# Mutating a helical minibinder against the phosphocarrier protein HPr

The starting design is a 65-residue minibinder whose opening loop and two helices lie against HPr, a phosphocarrier protein from Oscillospiraceae.

Target: MVSQKVTISNPTGLHARPASQFCKFLKKFKSKVFLITDTGKADCASIINLLSMAIKQGTTVELQVSGEDEKTALPEIVEFLKSLKE

Starting design: SPFGPAGASDSEDEELLEELLQMAREEYSEMEKNGLVTAAMRRKYRRVARAIKAELAEVRAKRAQ

Modelled complex:
Amino acid sequence: MVSQKVTISNPTGLHARPASQFCKFLKKFKSKVFLITDTGKADCASIINLLSMAIKQGTTVELQVSGEDEKTALPEIVEFLKSLKE
Amino acid sequence: SPFGPAGASDSEDEELLEELLQMAREEYSEMEKNGLVTAAMRRKYRRVARAIKAELAEVRAKRAQ
């Protein structure tokens, strides 16, 4: 398991379209991916869990990646989150 | 709005919200089929689905004006 903190800076956070895009993006990895905030933990394979977290612009999350590709997946996922525009 | 005004038009916003609701429904249905629904998951699903439906109704009402 590897982890890194990431600040979600896009205007809508991880709602609607960004949340959908993130769930779809993660399907290419073999690792399980979790986002942790001070209020909870989401399994990012679940759109229900992800949306229920209500992650807004400015939220710093702990990104946890666990699986056989965790070391290559972590930087790619960090880059995806930092690259969100809407 | 928790689902944002990111669409280029009201018809694109409606389509996105319908897709998002369908994704949530399919996930929940699969969990029911496999006996995996806990009380906590059911509450999360209901809250999420209600929020999407409320936004969808708002977009549809705007388009009707």

On the binder's first helix, Leu20 rests among target Ala16, Ser20, Ile47 and Leu51, while Glu27 hydrogen-bonds to target Ser46 and the Ile47 backbone. The second helix covers target Ile48, Leu51 and Ser52.

All complexes here are modeled, and their binding outcomes are predicted rather than measured. Each variant mutates the running best binder, initially the starting design.

## Proline 2 to glutamate, alanine 24 to serine, tyrosine 45 to histidine

These mutations are predicted to make binding weaker. Binder position 2 loses a glancing contact with target His15, while Ser24 and His45 stay beside target Ile48. Added polarity may suit that hydrophobic patch poorly.

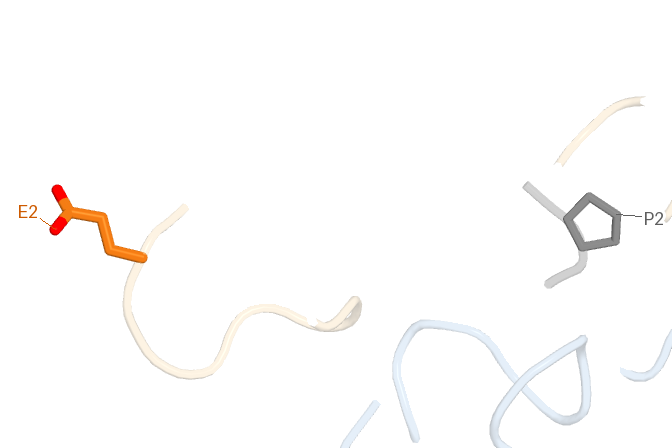
Proline 2 to glutamate, old side chain gray and new orange, with no target residue (otherwise blue) near enough to draw. Each close-up shows one of several predicted models, with close polar atoms joined by dashes; the text counts only contacts that most of the models share.

## Alanine 51 to glutamate, lysine 62 to glutamate

Versus the running best, this variant binds worse in the model. Neither second-helix position holds a steady target contact before or after, so contacts leave the loss unexplained.

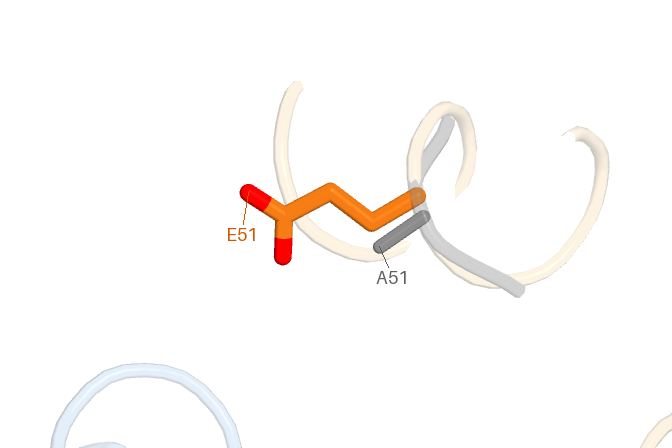
Alanine 51 to glutamate, with no target residue within drawing range.

## Phenylalanine 3 to glutamine, glutamate 19 to lysine, methionine 23 to tyrosine

In silico, this combination should leave affinity about the same, and it is not kept. Binder position 3 leaves target Ala16, and the charge reversal at 19 breaks a salt bridge with target Lys24. Binder Tyr23 still meets target Ile47, and a new hydrogen bond from binder Glu27 to the target's Ile48 backbone may offset the losses.

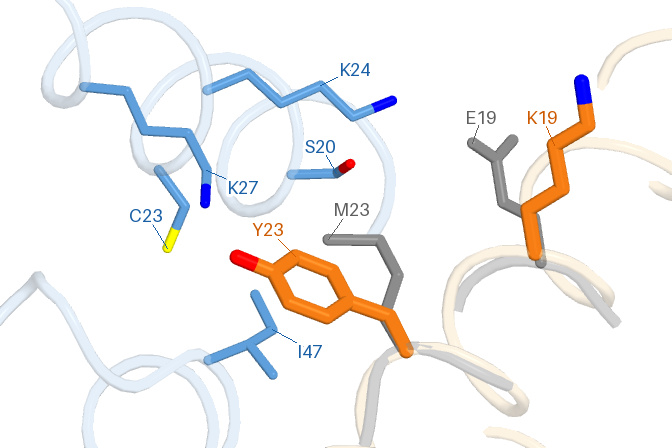
Methionine 23 to tyrosine and glutamate 19 to lysine, with target Lys24, Lys27 and Ile47.

## Glycine 4 to leucine, lysine 44 to glycine

The predicted outcome is a large loss of affinity. Binder Leu4 only grazes target Gln21, while position 44 loses its hydrogen bond to target Asn49 and most contact with Ser52. Binder Leu20 and Tyr28 also part from target Ile47 and Ile48, respectively, perhaps because flexible glycine loosens the second helix.

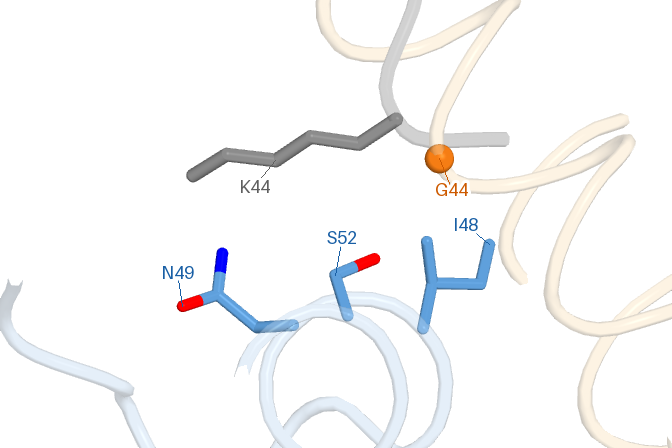
Lysine 44 to glycine, with target Ile48, Asn49 and Ser52.

## Leucine 16 to aspartate, glutamate 19 to aspartate

This variant's modeled grip is about as tight as before, and the running best stands. Binder Asp16 and Glu12 gain salt bridges to target Arg17, and binder Asp19 preserves the bridge to target Lys24. The cost of stripping water from charges may cancel the added attraction.

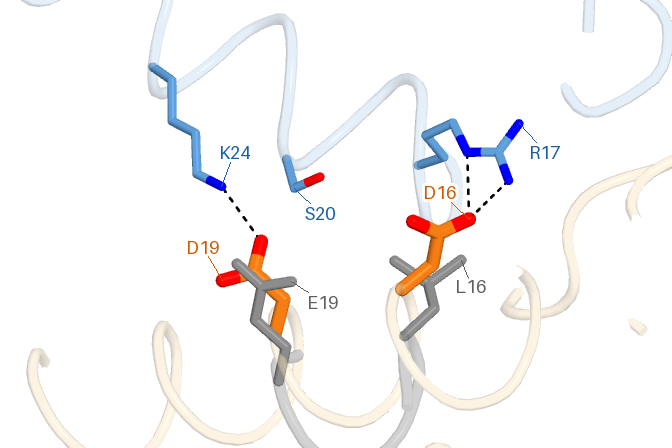
Leucine 16 and glutamate 19 to aspartate, with target Arg17, Ser20 and Lys24.

## Glutamate 19 to proline, glutamate 27 to proline

The prolines are predicted to make binding far weaker. The glutamates engage target Lys24 and the Ser46 to Ile48 segment, whereas the variant cannot be placed reliably. Proline lacks a backbone amide hydrogen, so two of them probably disrupt the first helix.

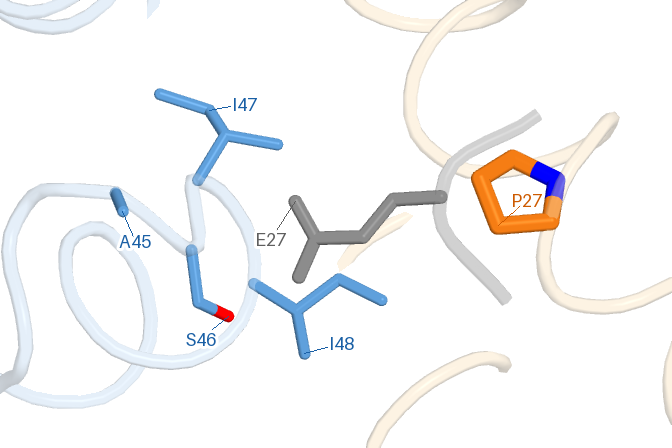
Glutamate 27 to proline, with target Ser46, Ile47 and Ile48.

## Leucine 20 to glutamate, lysine 44 to valine

Against the running best, this pair is computed to bind worse. The binder shifts, and its Glu20 trades packing against target Ser20 and Ile47 for hydrogen bonds to His15 and the Ala16 backbone. Binder Val44 cannot hydrogen-bond to target Asn49. Either that loss or a partly buried charge could be responsible.

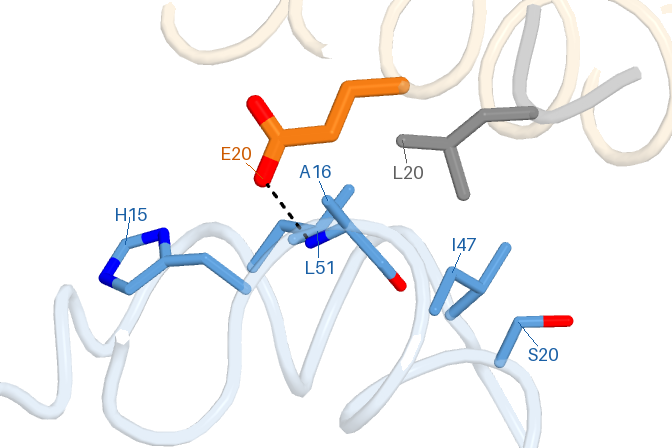
Leucine 20 to glutamate, with target His15, Ala16 and Leu51.

## Alanine 6 to glutamine, leucine 20 to methionine, glutamate 27 to asparagine

In silico, these mutations should lower affinity sharply. Binder Asn27 reaches the target backbone but loses the hydrogen bond to target Ser46 and the packing against Ile48. Binder Met20 gives up target Ser20 and Ile47, and position 6 moves from target Glu86 to Thr12, so no single cause is isolated.

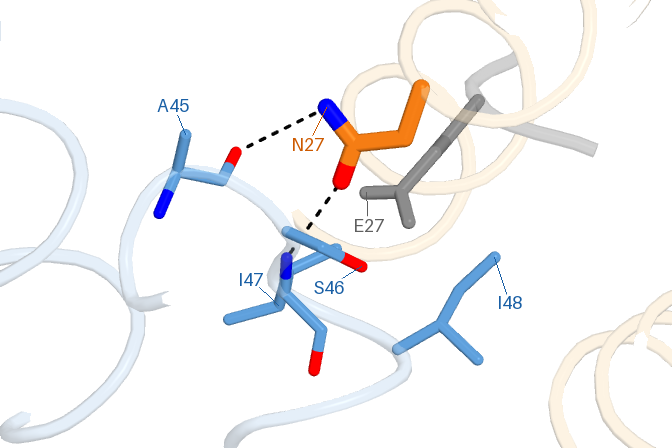
Glutamate 27 to asparagine, with target Ala45 through Ile48.

## Leucine 16 to tyrosine, glutamate 27 to glutamine

A large loss of affinity is predicted. Binder Tyr16 lies against target Arg17, as leucine does. Binder Gln27 matches glutamate in length, yet also loses the target's Ser46 hydrogen bond and Ile48 contact. This suggests that charge matters, since a carboxylate suits the free backbone amides where the target helix begins.

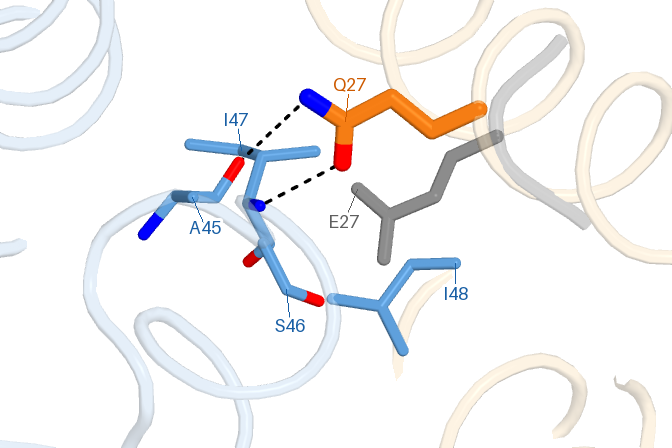
Glutamate 27 to glutamine, with target Ala45 through Ile48.

## Proline 2 to arginine, leucine 16 to isoleucine, tyrosine 28 to arginine

The modeled grip is looser than before. Binder Ile16 adds contact with target Ala16, but Arg2 finds no steady partner and Arg28 abandons target Ile48. Losing aromatic cover there may outweigh the gains.

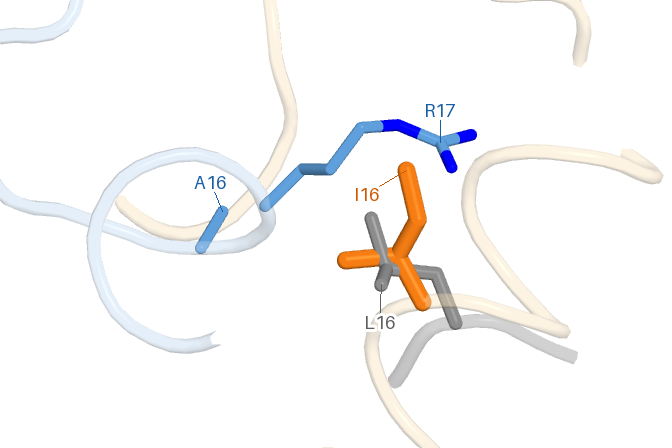
Leucine 16 to isoleucine, with target Ala16 and Arg17.

## Alanine 8 to phenylalanine, methionine 23 to arginine, alanine 51 to glutamate

Together these are predicted to make binding stronger, and the variant becomes the running best. The binder repositions and engages two idle positions: its Phe8 meets target Gln21, and its Glu51 lies against target His15 and Ala16, hydrogen-bonding to the latter's backbone. Binder Arg23 retains target Ile47.

Meanwhile, binder Leu16 moves from target Arg17 to Ser20 and Gln21, and binder Glu19 loses its bridge to target Lys24. Binder Glu51 makes no steady contact in the earlier variant carrying it, so its value probably depends on the new pose.

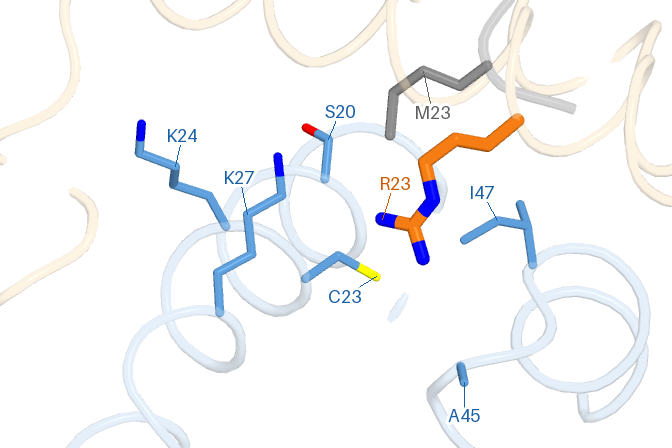
Methionine 23 to arginine, with target Cys23, Lys27 and Ile47.

## Serine 1 to glycine, glutamate 55 to aspartate

Versus the new running best, this variant is expected to bind better, and both mutations are carried forward. Binder position 1 has no steady contact either way. Binder Asp55 keeps glutamate's contacts with target His15 and Ala16, adding contact with Arg17 and hydrogen bonds to the Ala16 and Arg17 backbone. The shorter side chain seems to seat its charge better at the start of this target helix. Binder Phe8 also gains target Lys24, and binder Leu17 gains target Arg17.

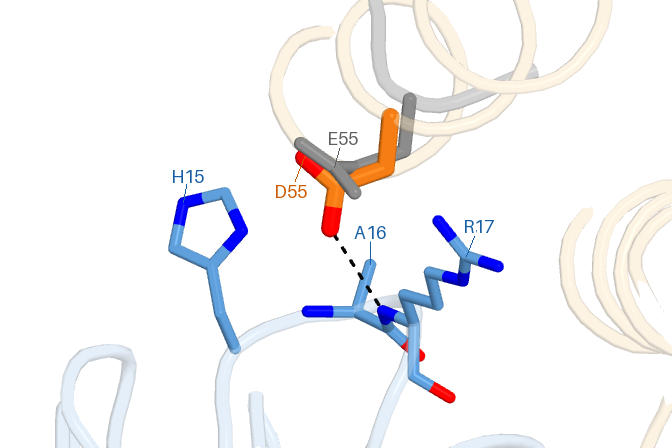
Glutamate 55 to aspartate, with target His15, Ala16 and Arg17.

## Proline 5 to alanine, arginine 46 to leucine

In silico, this pair should not appreciably alter affinity, and it is set aside. Binder Pro5 rests on target Phe80, Ser83 and Leu84, whereas alanine merely brushes Ser83. Binder position 46 stays off the interface. That loop contact apparently contributes little.

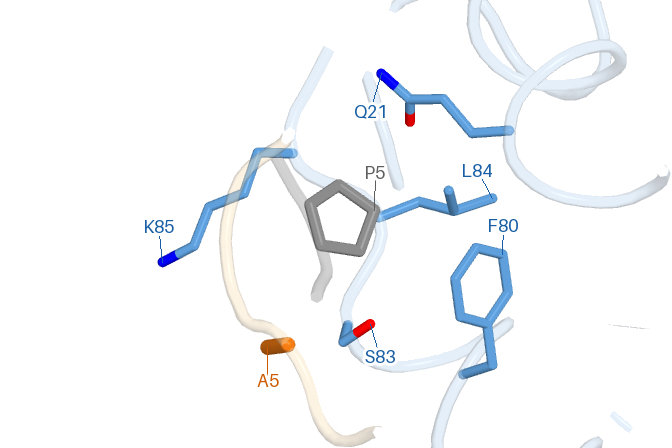
Proline 5 to alanine, with target Phe80, Ser83 and Leu84.

## Proline 2 to asparagine, aspartate 10 to leucine, leucine 20 to methionine

The prediction is essentially no change in affinity, so the running best stays. Binder position 10 loses its salt bridge to target Arg17, which binder Asn2 now touches. Binder Met20 exchanges target Cys23 for Ala19 while keeping Ala16, Ser20 and Ile47.

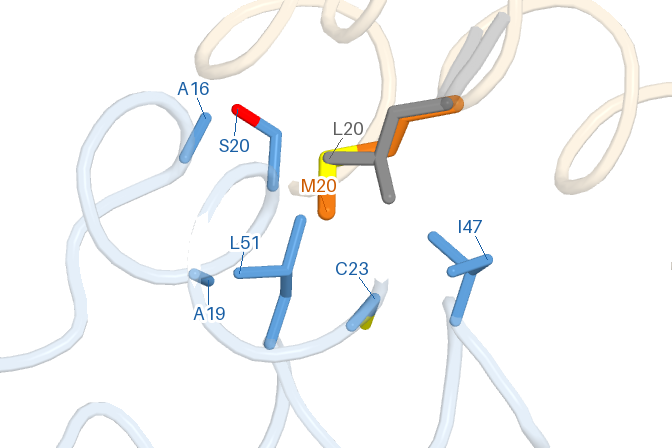
Leucine 20 to methionine, with target Ala16, Ala19, Ser20 and Ile47.

## Proline 2 to asparagine, leucine 20 to methionine

The computed grip is hardly tighter or looser than before, and neither mutation is kept. Binder Asn2 has no steady partner, and Met20 repeats its exchange of contacts. Only binder Asp10 distinguishes this variant from the previous one, so its salt bridge appears dispensable.

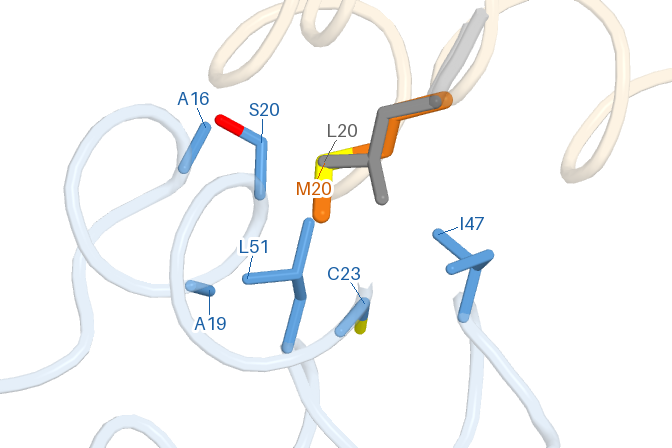
Leucine 20 to methionine, with target Ala19, Cys23 and Ile47.

## Leucine 20 to phenylalanine, alanine 24 to valine, tyrosine 28 to phenylalanine

These mutations are predicted to make binding weaker. Binder Phe20 loses target Ala16, binder Val24 moves from target Ile47 to Ile48, and binder Phe28 loses target Ile48. Added bulk may pry the first helix away, since its Leu17 and Glu19 also lose contacts.

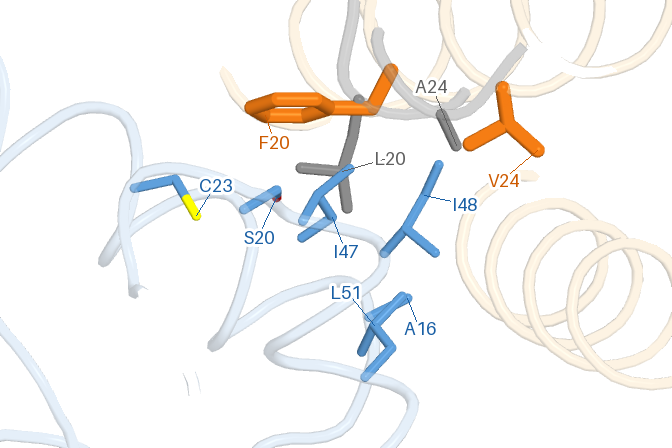
Leucine 20 to phenylalanine and alanine 24 to valine, with target Ala16, Ile47 and Ile48.

## The final design and what HPr wants from a binder

The best design overall carries serine 1 to glycine, alanine 8 to phenylalanine, methionine 23 to arginine, alanine 51 to glutamate and glutamate 55 to aspartate. It is predicted to bind far better than the start, with a confidently modeled interface.

Final design: GPFGPAGFSDSEDEELLEELLQRAREEYSEMEKNGLVTAAMRRKYRRVAREIKADLAEVRAKRAQ

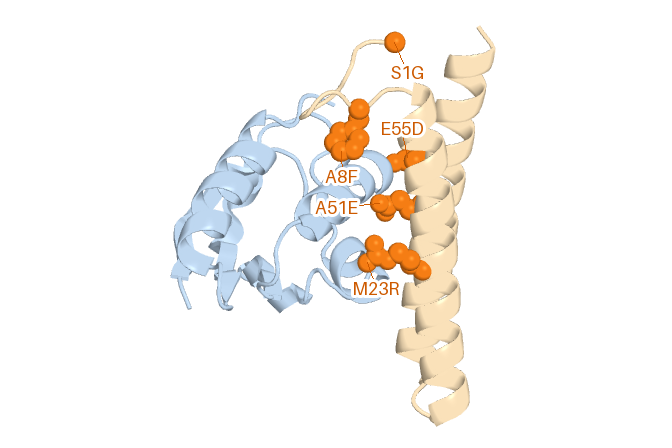
The final complex, target pale blue and binder pale orange, with mutated side chains as orange spheres.

The predictions favor carboxylates at the starts of two target helices: binder Glu27 at target Ser46 to Ile48, and binder Asp55, alongside Glu51, at target His15 to Arg17. Every variant replacing Glu27 fares far worse, although each carries other mutations.

Between these anchors, they favor leucine or, in the final pose, methionine at binder position 20, and hydrophobic cover for target Ile48 and Leu51 from binder Tyr28, Tyr45, Val48 and Ile52. Binder Phe8 extends the interface across target Gln21, Lys24 and Phe80, though its own contribution is not isolated. Salt bridges to target Arg17 and Lys24 seem to matter less.

Judging from combined mutations, the predictions disfavor proline or glycine within the contacting helices, charge or aromatic bulk at binder position 20, and more polar replacements for the tyrosines covering target Ile48.